Side-chain swaps in a minibinder against a Bacteroidota pyrophosphokinase

The target was 2-amino-4-hydroxy-6-hydroxymethyldihydropteridine pyrophosphokinase from Bacteroidota.

Target sequence, possibly a single domain of the protein: MNIVYLLLGGNLGNSKKIFKHAIQMLGITVGPVSHSSSLYESQPWGFKHKNNFINQALKVSTNLSPIQILNACLLVEKQLGRIRVKADNYQARIIDIDILLYNTEIINDKDLIIPHLHLHNRRFALLPLSEIASNQIHPKFDKTIAQLLYSCSDDSNVCKL

Starting minibinder, 63 residues: MTKEEKEEYFKKAVQFLETSIDFLLDLAEDEDITLEEFIEQVEIVVNGFLSFVKRFSNSSFLR

All structures and all changes in binding were computational predictions, and none was checked by measurement.

The first mutant, Phe49Ser in helix 2 of the binder, was predicted to bind more tightly than the starting design. Phe49 had only grazed target Gln79, whereas serine formed a hydrogen bond with it. Binder Lys12 also came to rest against target Ile28. A glutamine amide can both donate and accept hydrogen bonds, so a small hydroxyl group was probably a better partner for it than a bulky nonpolar ring. This mutant became the current lead.

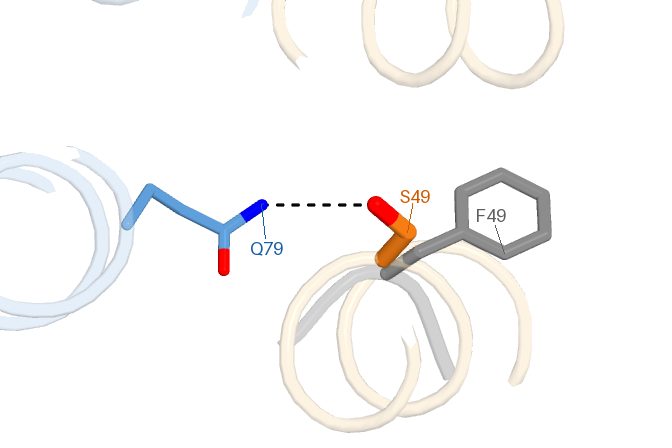
Phe49Ser beside target Gln79, with the old side chain in gray, the new one in orange and the target residue in blue. The close-ups each come from a single predicted structure, whose polar contacts are dashed; some don't hold up in repeat predictions, and the text doesn't count them.

Arg55Tyr, farther along helix 2, was computed to be neutral relative to the current lead. Neither arginine nor tyrosine held a lasting contact with the target, which may explain why trading a positive charge for an aromatic ring mattered so little. A backbone hydrogen bond from binder Val45 to target Gln79 disappeared without evident cost. The swap was not kept.

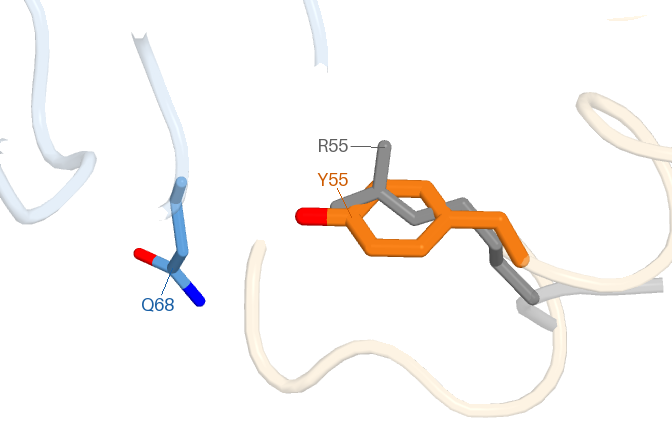
Arg55Tyr, shown with target Gln68.

The triple mutant Thr19Val/Ser51Thr/Arg63Gln was superior to the current lead by the score. In helix 1, Val19 retained the packing that threonine had made with target Gln24 and Met25 and extended it to Ile28. In helix 2, Thr51 lay against target Leu75, where serine had made no stable contact. Position 63, at the end of the binder's tail, did not engage the target before or after, and binder Gln41 lost a hydrogen bond to the backbone of target Lys78. Both helical swaps placed an extra methyl group near nonpolar target side chains, a plausible source of the gain, although no swap was tested alone. All three were carried forward with Ser49.

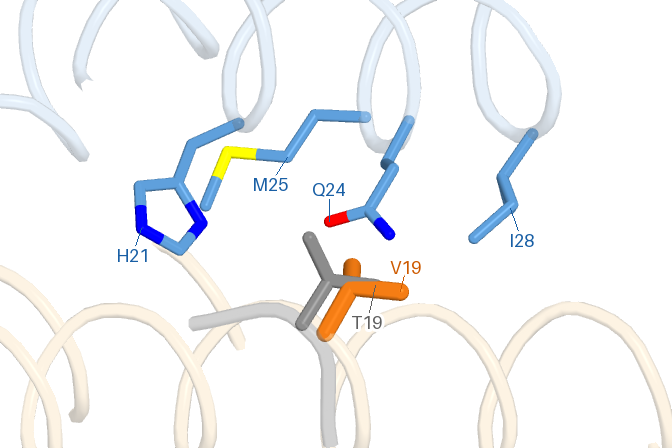
Thr19Val among target His21, Gln24, Met25 and Ile28.

Glu37Asp, in helix 2, was predicted to be harmless but brought no gain. Glutamate had no persistent partner on the target, and the shorter aspartate only brushed target Arg84. The charges were complementary, but so marginal an approach was probably worth little. The current lead retained Glu37.

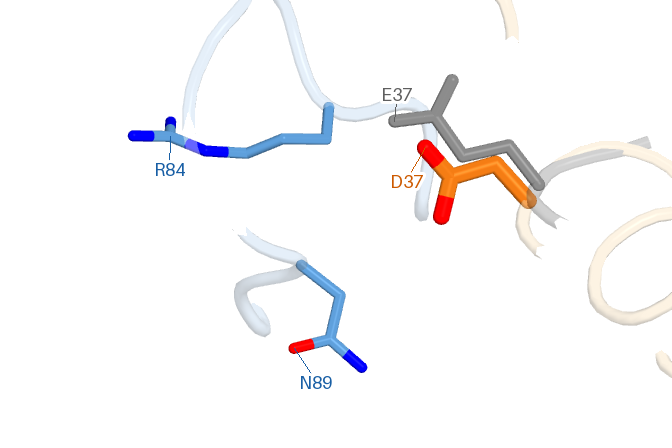
Glu37Asp with target Arg84 and Asn89.

Ser20Arg/Val45Phe/Arg55Glu was predicted to bind far more weakly than the current lead. In helix 1, Arg20 still hydrogen-bonded to target Gln79, as serine had, and also pressed against that residue and target Met25. Phe45 lost the light touch that valine had made on target Gln79, and position 55 exchanged a glancing contact with target Asn71 for one with Leu75. The binder shifted on the target, separating its Val19 from target Ile28 and its Ile44 from target Lys78, and breaking the hydrogen bond from its Gln41 to the backbone of target Gln79. The larger side chains may have crowded the area around this glutamine, but the loss could not be assigned to any one swap. None was retained.

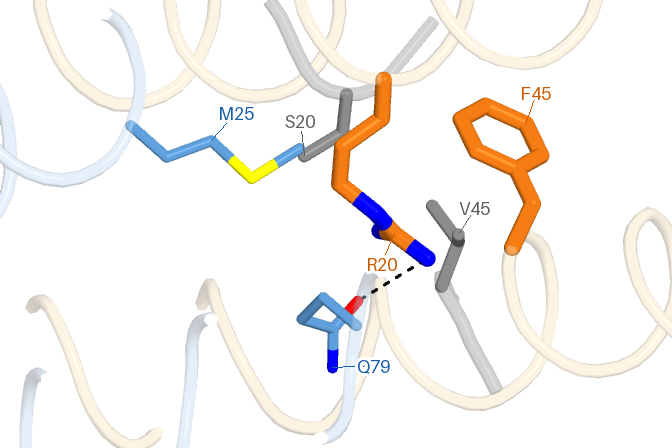
Ser20Arg and Val45Phe with target Met25 and Gln79.

Val45Ile left predicted binding essentially unchanged. Isoleucine packed against target Gln79, which valine had only skimmed. The site apparently had room for one more carbon on a branched aliphatic side chain, although the closer contact gave no clear advantage. Valine stayed in the current lead.

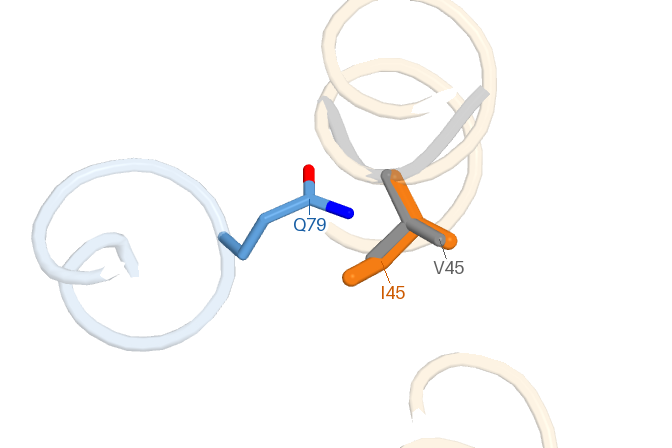
Val45Ile next to target Gln79.

Arg55Tyr, now made in the background containing Val19, Thr51 and Gln63, was again computed to be neutral. Arginine lightly touched target Asn71 in this background, while tyrosine made no lasting contact. Binder Val19 also lost its packing with target Ile28, suggesting that this particular contact was not decisive by itself. The swap was set aside.

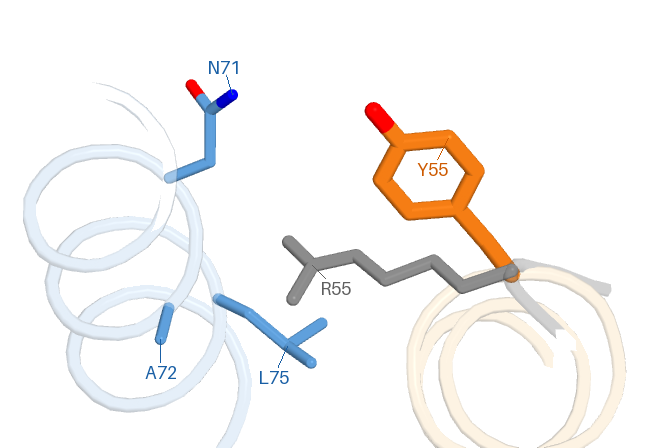
Arg55Tyr with target Asn71, Ala72 and Leu75.

Phe16Ser/Ser20Val/Leu62Ile was computed to be unfavorable. From helix 1, Phe16 had covered a largely nonpolar patch formed by target Met25, Ile28, Thr29, Leu75 and Gln79, whereas serine scarcely reached Ile28. Val20 leaned on target Met25 but had no hydroxyl to maintain the hydrogen bond to Gln79. Position 62, in the tail, stayed out of the interface. Binder Ser49 lost its hydrogen bond to target Gln79, and binder Phe52 parted from target Leu75. New packing between binder Phe23 and target Met25, and a salt bridge between binder Asp30 and target Arg82, did not compensate. Removal of the ring and of the hydroxyl were both plausible causes, and the mutant was discarded.

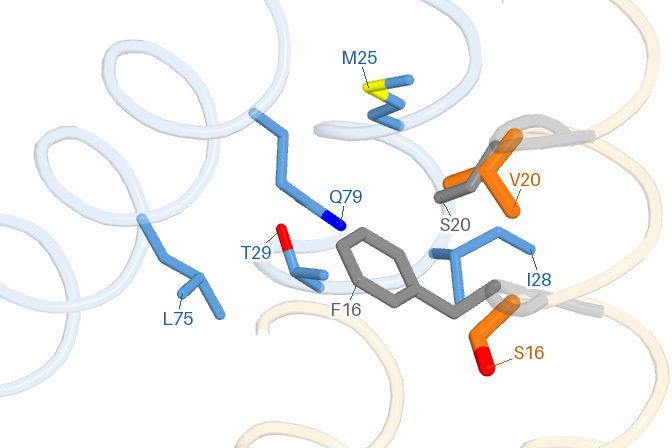
Phe16Ser and Ser20Val with target Met25, Ile28, Thr29, Leu75 and Gln79.

By the score, Phe23Val/Gly48Leu/Gln63Met was inferior to the current lead. Val23, in helix 1, kept the contacts of phenylalanine with target His21 and Leu80, though it had less surface to offer. In helix 2, Leu48 packed against target Gln79, where glycine had been just within reach of Leu75 and Gln79. Met63, like glutamine, had no steady partner. The binder settled into a different position, gaining contacts from its Val19 to target His21 and its Ile44 to target Gln79, plus a salt bridge from its Glu37 to target Arg84. In exchange, binder Val19 and Phe52 both left target Ile28, and binder Ser49 no longer bonded to target Gln79. Either the smaller residue at 23 or the added bulk at 48 could have prompted the movement. The swaps were not adopted.

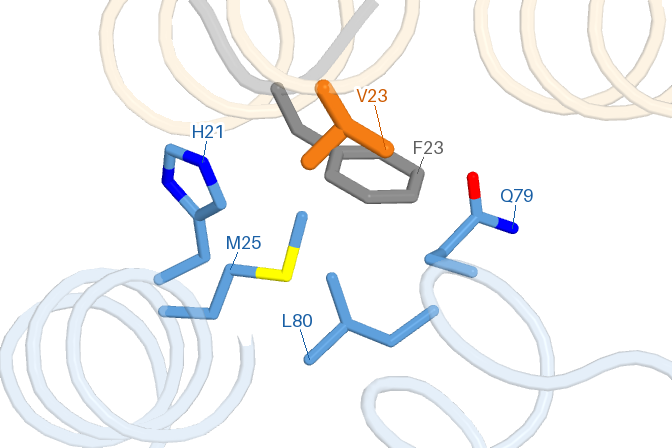
Phe23Val with target His21, Met25, Gln79 and Leu80.

Asn58Asp, in the loop following helix 2, was predicted to be neither helpful nor harmful. Neither residue engaged the target in a sustained way, so the added negative charge presumably had little to attract or repel. The current lead was unchanged.

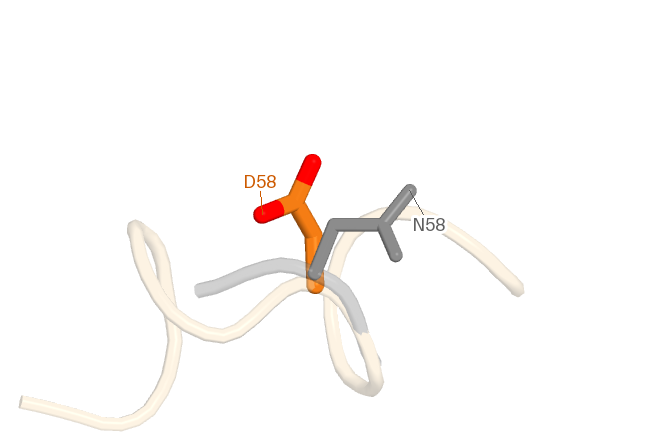
Asn58Asp, with no target residue near enough to be drawn.

Phe61Leu, in the same tail, was likewise computed to be neutral. Neither the aromatic ring nor the smaller aliphatic side chain made a stable target contact in this comparison, consistent with a tail that contributed little. Phe61 was retained.

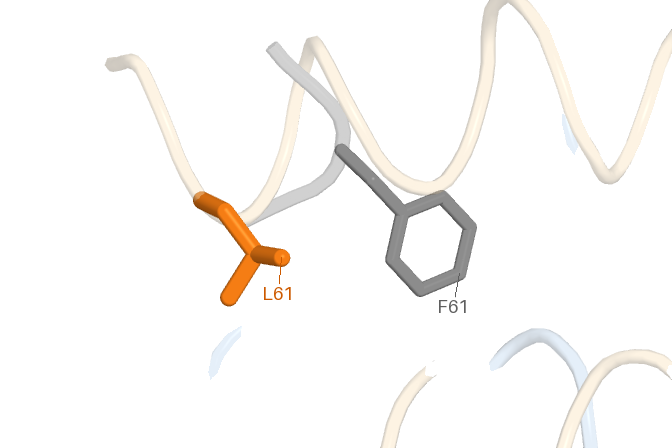
Phe61Leu, with the earlier binder superimposed on the new pose and no target residue close enough to show.

The single swap Phe16His was predicted to be harmful. Of the target patch that phenylalanine had covered, histidine kept only Ile28, giving up Met25, Thr29, Leu75 and Gln79. As in the mutant containing Ser16, the hydrogen bond from binder Ser49 to target Gln79 and the packing of binder Phe52 against target Leu75 were also lost. Histidine is aromatic but smaller and much more polar, so the result suggested that this site favored a broad hydrophobic ring, which may also have held neighboring contacts in place. The current lead kept Phe16.

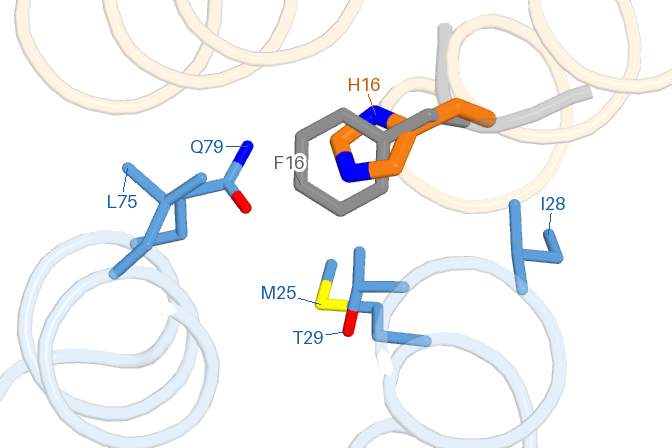
Phe16His with target Met25, Ile28, Thr29, Leu75 and Gln79.

Phe16Tyr/Thr51Trp/Phe52Leu was predicted to bind more weakly than the current lead. Tyr16 preserved most of the phenylalanine contacts and added a hydrogen bond to target Gln79, but it no longer reached target Leu75. Trp51 rested on that leucine, as threonine had. In helix 2, Leu52 kept target Thr29 and Leu75 but gave up Ile28. Binder Val19 also left target Ile28, and binder Ser20 lost its hydrogen bond to target Gln79. The tyrosine hydroxyl may have displaced serine as a partner for the glutamine, and thinner packing around target Ile28 may have added to the cost. These effects were not separated, and the mutant was dropped.

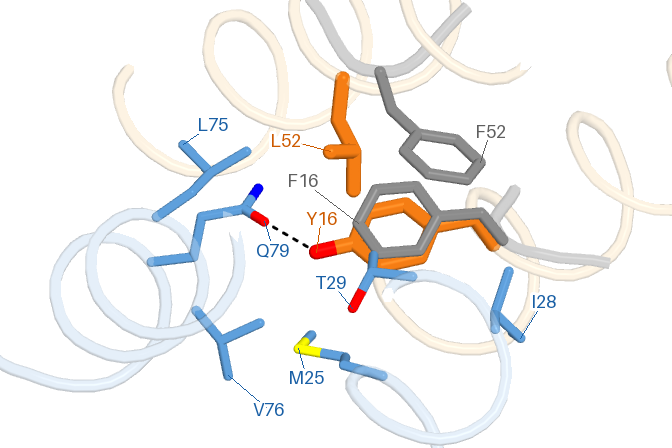
Phe16Tyr and Phe52Leu with target Met25, Ile28, Thr29, Leu75, Val76 and Gln79.

Thr51Glu was about level with the current lead by the score. Threonine had packed against target Leu75, while glutamate made only slight contact with it. Tolerance of a charged residue suggested that position 51 lay at the exposed rim of the interface and that its packing was dispensable. The swap was not carried forward.

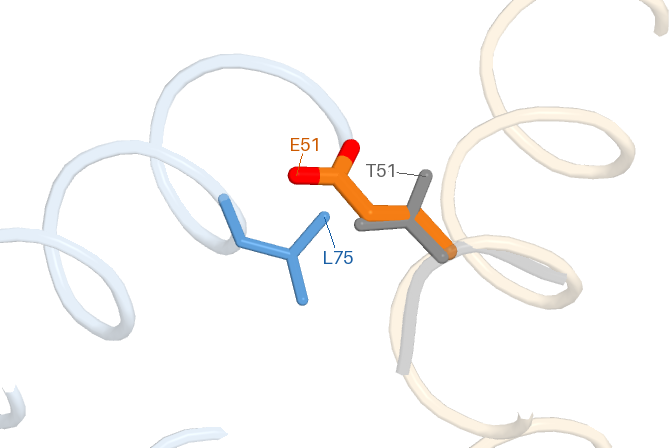
Thr51Glu beside target Leu75.

Ser49Thr was predicted to be harmless, with no advantage over the current lead. Threonine formed a hydrogen bond to target Gln79 just as serine did. This fitted the view that a small hydroxyl-bearing residue suited the position, with or without an extra methyl group. Serine remained in place.

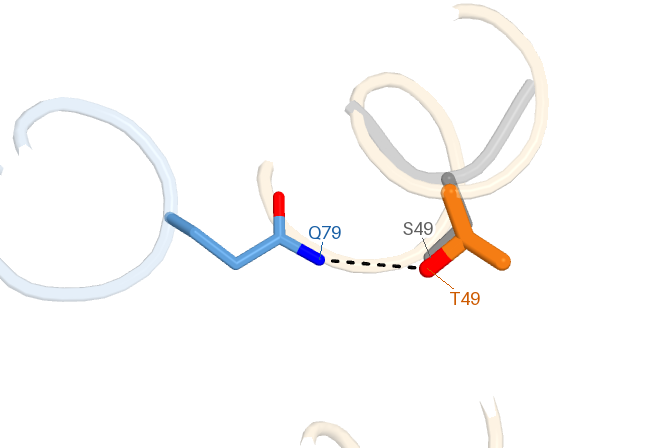
Ser49Thr beside target Gln79.

Gln63Leu made no appreciable difference to predicted binding. The binder's terminal residue had no stable contact with the target whether polar or hydrophobic, as had also been true of arginine and methionine there. The current lead kept glutamine.

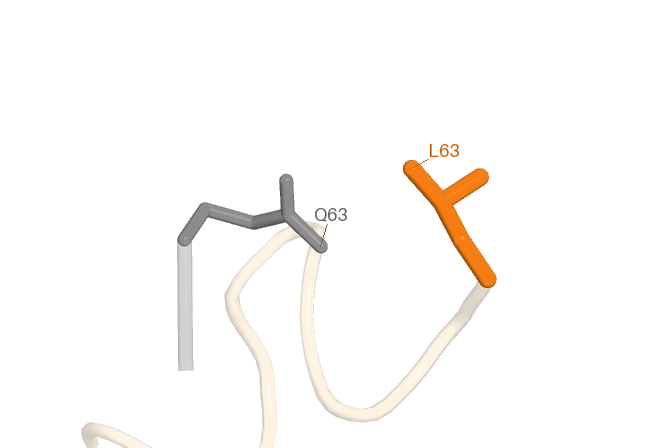
Gln63Leu, with the earlier binder overlaid on the new pose and no target residue within drawing range.

Phe10Met, in helix 1, was computed to be favorable. Neither phenylalanine nor methionine made a lasting contact with the target, and the only new interaction lay elsewhere, between binder Ile44 and target Arg82. The more flexible methionine might have altered how the binder's helices sat together, but direct contacts did not explain the gain. The swap was incorporated into the current lead.

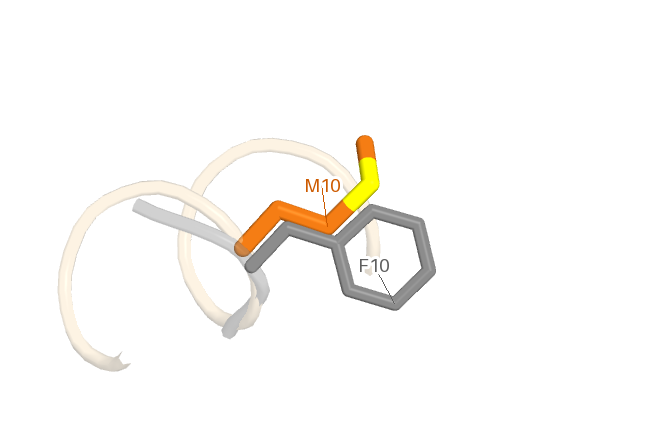
Phe10Met, with no target residue close enough to be included.

Ser20Met was predicted to be strongly harmful. Methionine packed against target Met25 and Gln79 but gave up the hydrogen bond that serine had made to the latter. Binder Phe23 gained contact with target Met25, while binder Val45, which packed against target Gln79 in the current lead, lost that contact. Added hydrophobic packing was thus no substitute for serine. Because the earlier mutant containing Arg20 had fared badly despite keeping a hydrogen bond, small size probably mattered here along with polarity. The swap was rejected.

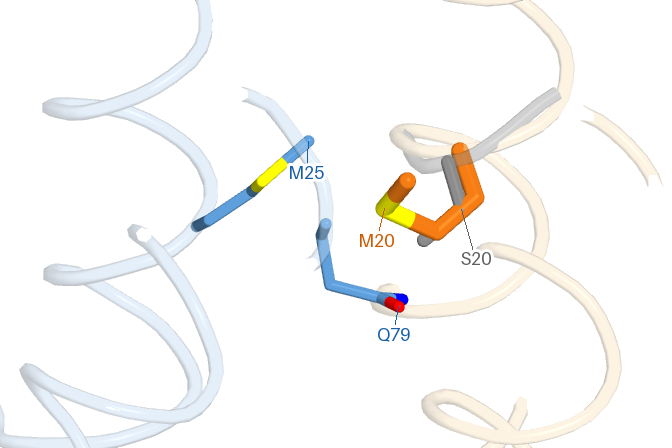
Ser20Met with target Met25 and Gln79.

Val45His was predicted to bind far more weakly than the current lead. Histidine still packed against target Gln79 and added hydrogen bonds to both its side chain and its backbone. Binder Phe23 and Leu27 also gained contact with target Ile83, and binder Asp30 formed a salt bridge with target Arg93. However, binder Gln41 lost its own hydrogen bond to the backbone of target Gln79, binder Val19 left target Ile28, and binder Ile44 left target Arg82. The polar ring may have displaced an existing partner and been costly to bury in a space suited to valine or isoleucine, although the contacts alone did not account for so large a loss. Valine was kept.

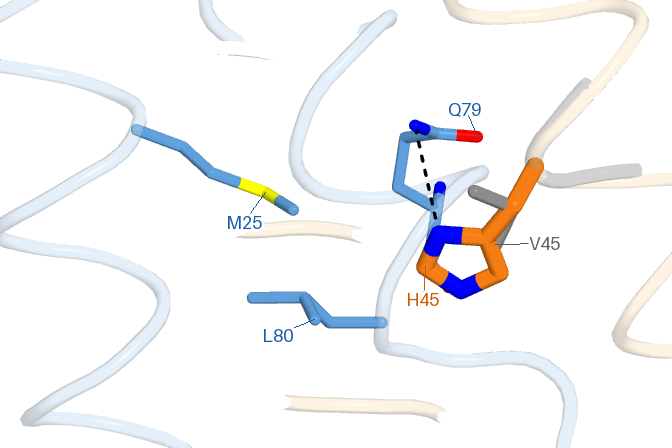
Val45His with target Met25, Gln79 and Leu80.

The best design overall was Phe10Met/Thr19Val/Phe49Ser/Ser51Thr/Arg63Gln. It was far superior to the starting design by the score, and its interface was modelled with confidence.

Final sequence: MTKEEKEEYMKKAVQFLEVSIDFLLDLAEDEDITLEEFIEQVEIVVNGSLTFVKRFSNSSFLQ

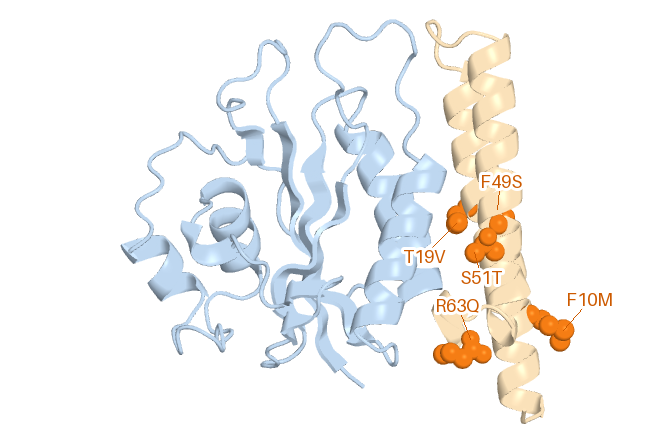
The whole final complex, with the target in pale blue, the binder in pale orange and the side chains that differ from the start as orange spheres.

Taken together, the predictions favored a binder that covered the target's Met25, Ile28, Thr29 and Leu75 with hydrophobic side chains and surrounded target Gln79 with compact partners. On the binder, Phe16 was central to the hydrophobic group, supported by Val19 and Phe52, and every mutant that replaced it lost ground. Around target Gln79, the favored binder residues were serine at 20, serine or threonine at 49, and valine or isoleucine at 45, with Gln41 bonding to the target backbone. Binder Phe23 lay against target His21 and Leu80, although the case for it, as for binder Val19, Gly48 and Phe52, rested only on combined swaps. Methionine was preferred to phenylalanine at binder position 10, apparently for an indirect reason.

The final model also placed binder Lys12 and Gln15 against target Ile28, binder Asp26 in a hydrogen bond with target His21, binder Glu40 in a salt bridge with target Arg82, and binder Ile44 against target Lys78 and Arg82, but these positions were never varied. Binder Ser60 and Phe61 made backbone hydrogen bonds to target Asn71 and Gln68, respectively, yet the single swaps tried in the tail were neutral, as were those at 37, 51 and 55. The predictions argued against small or polar replacements at binder position 16, long side chains at 20 and rings at 45. New contacts were generally a poor trade when they disturbed the existing network around target Gln79.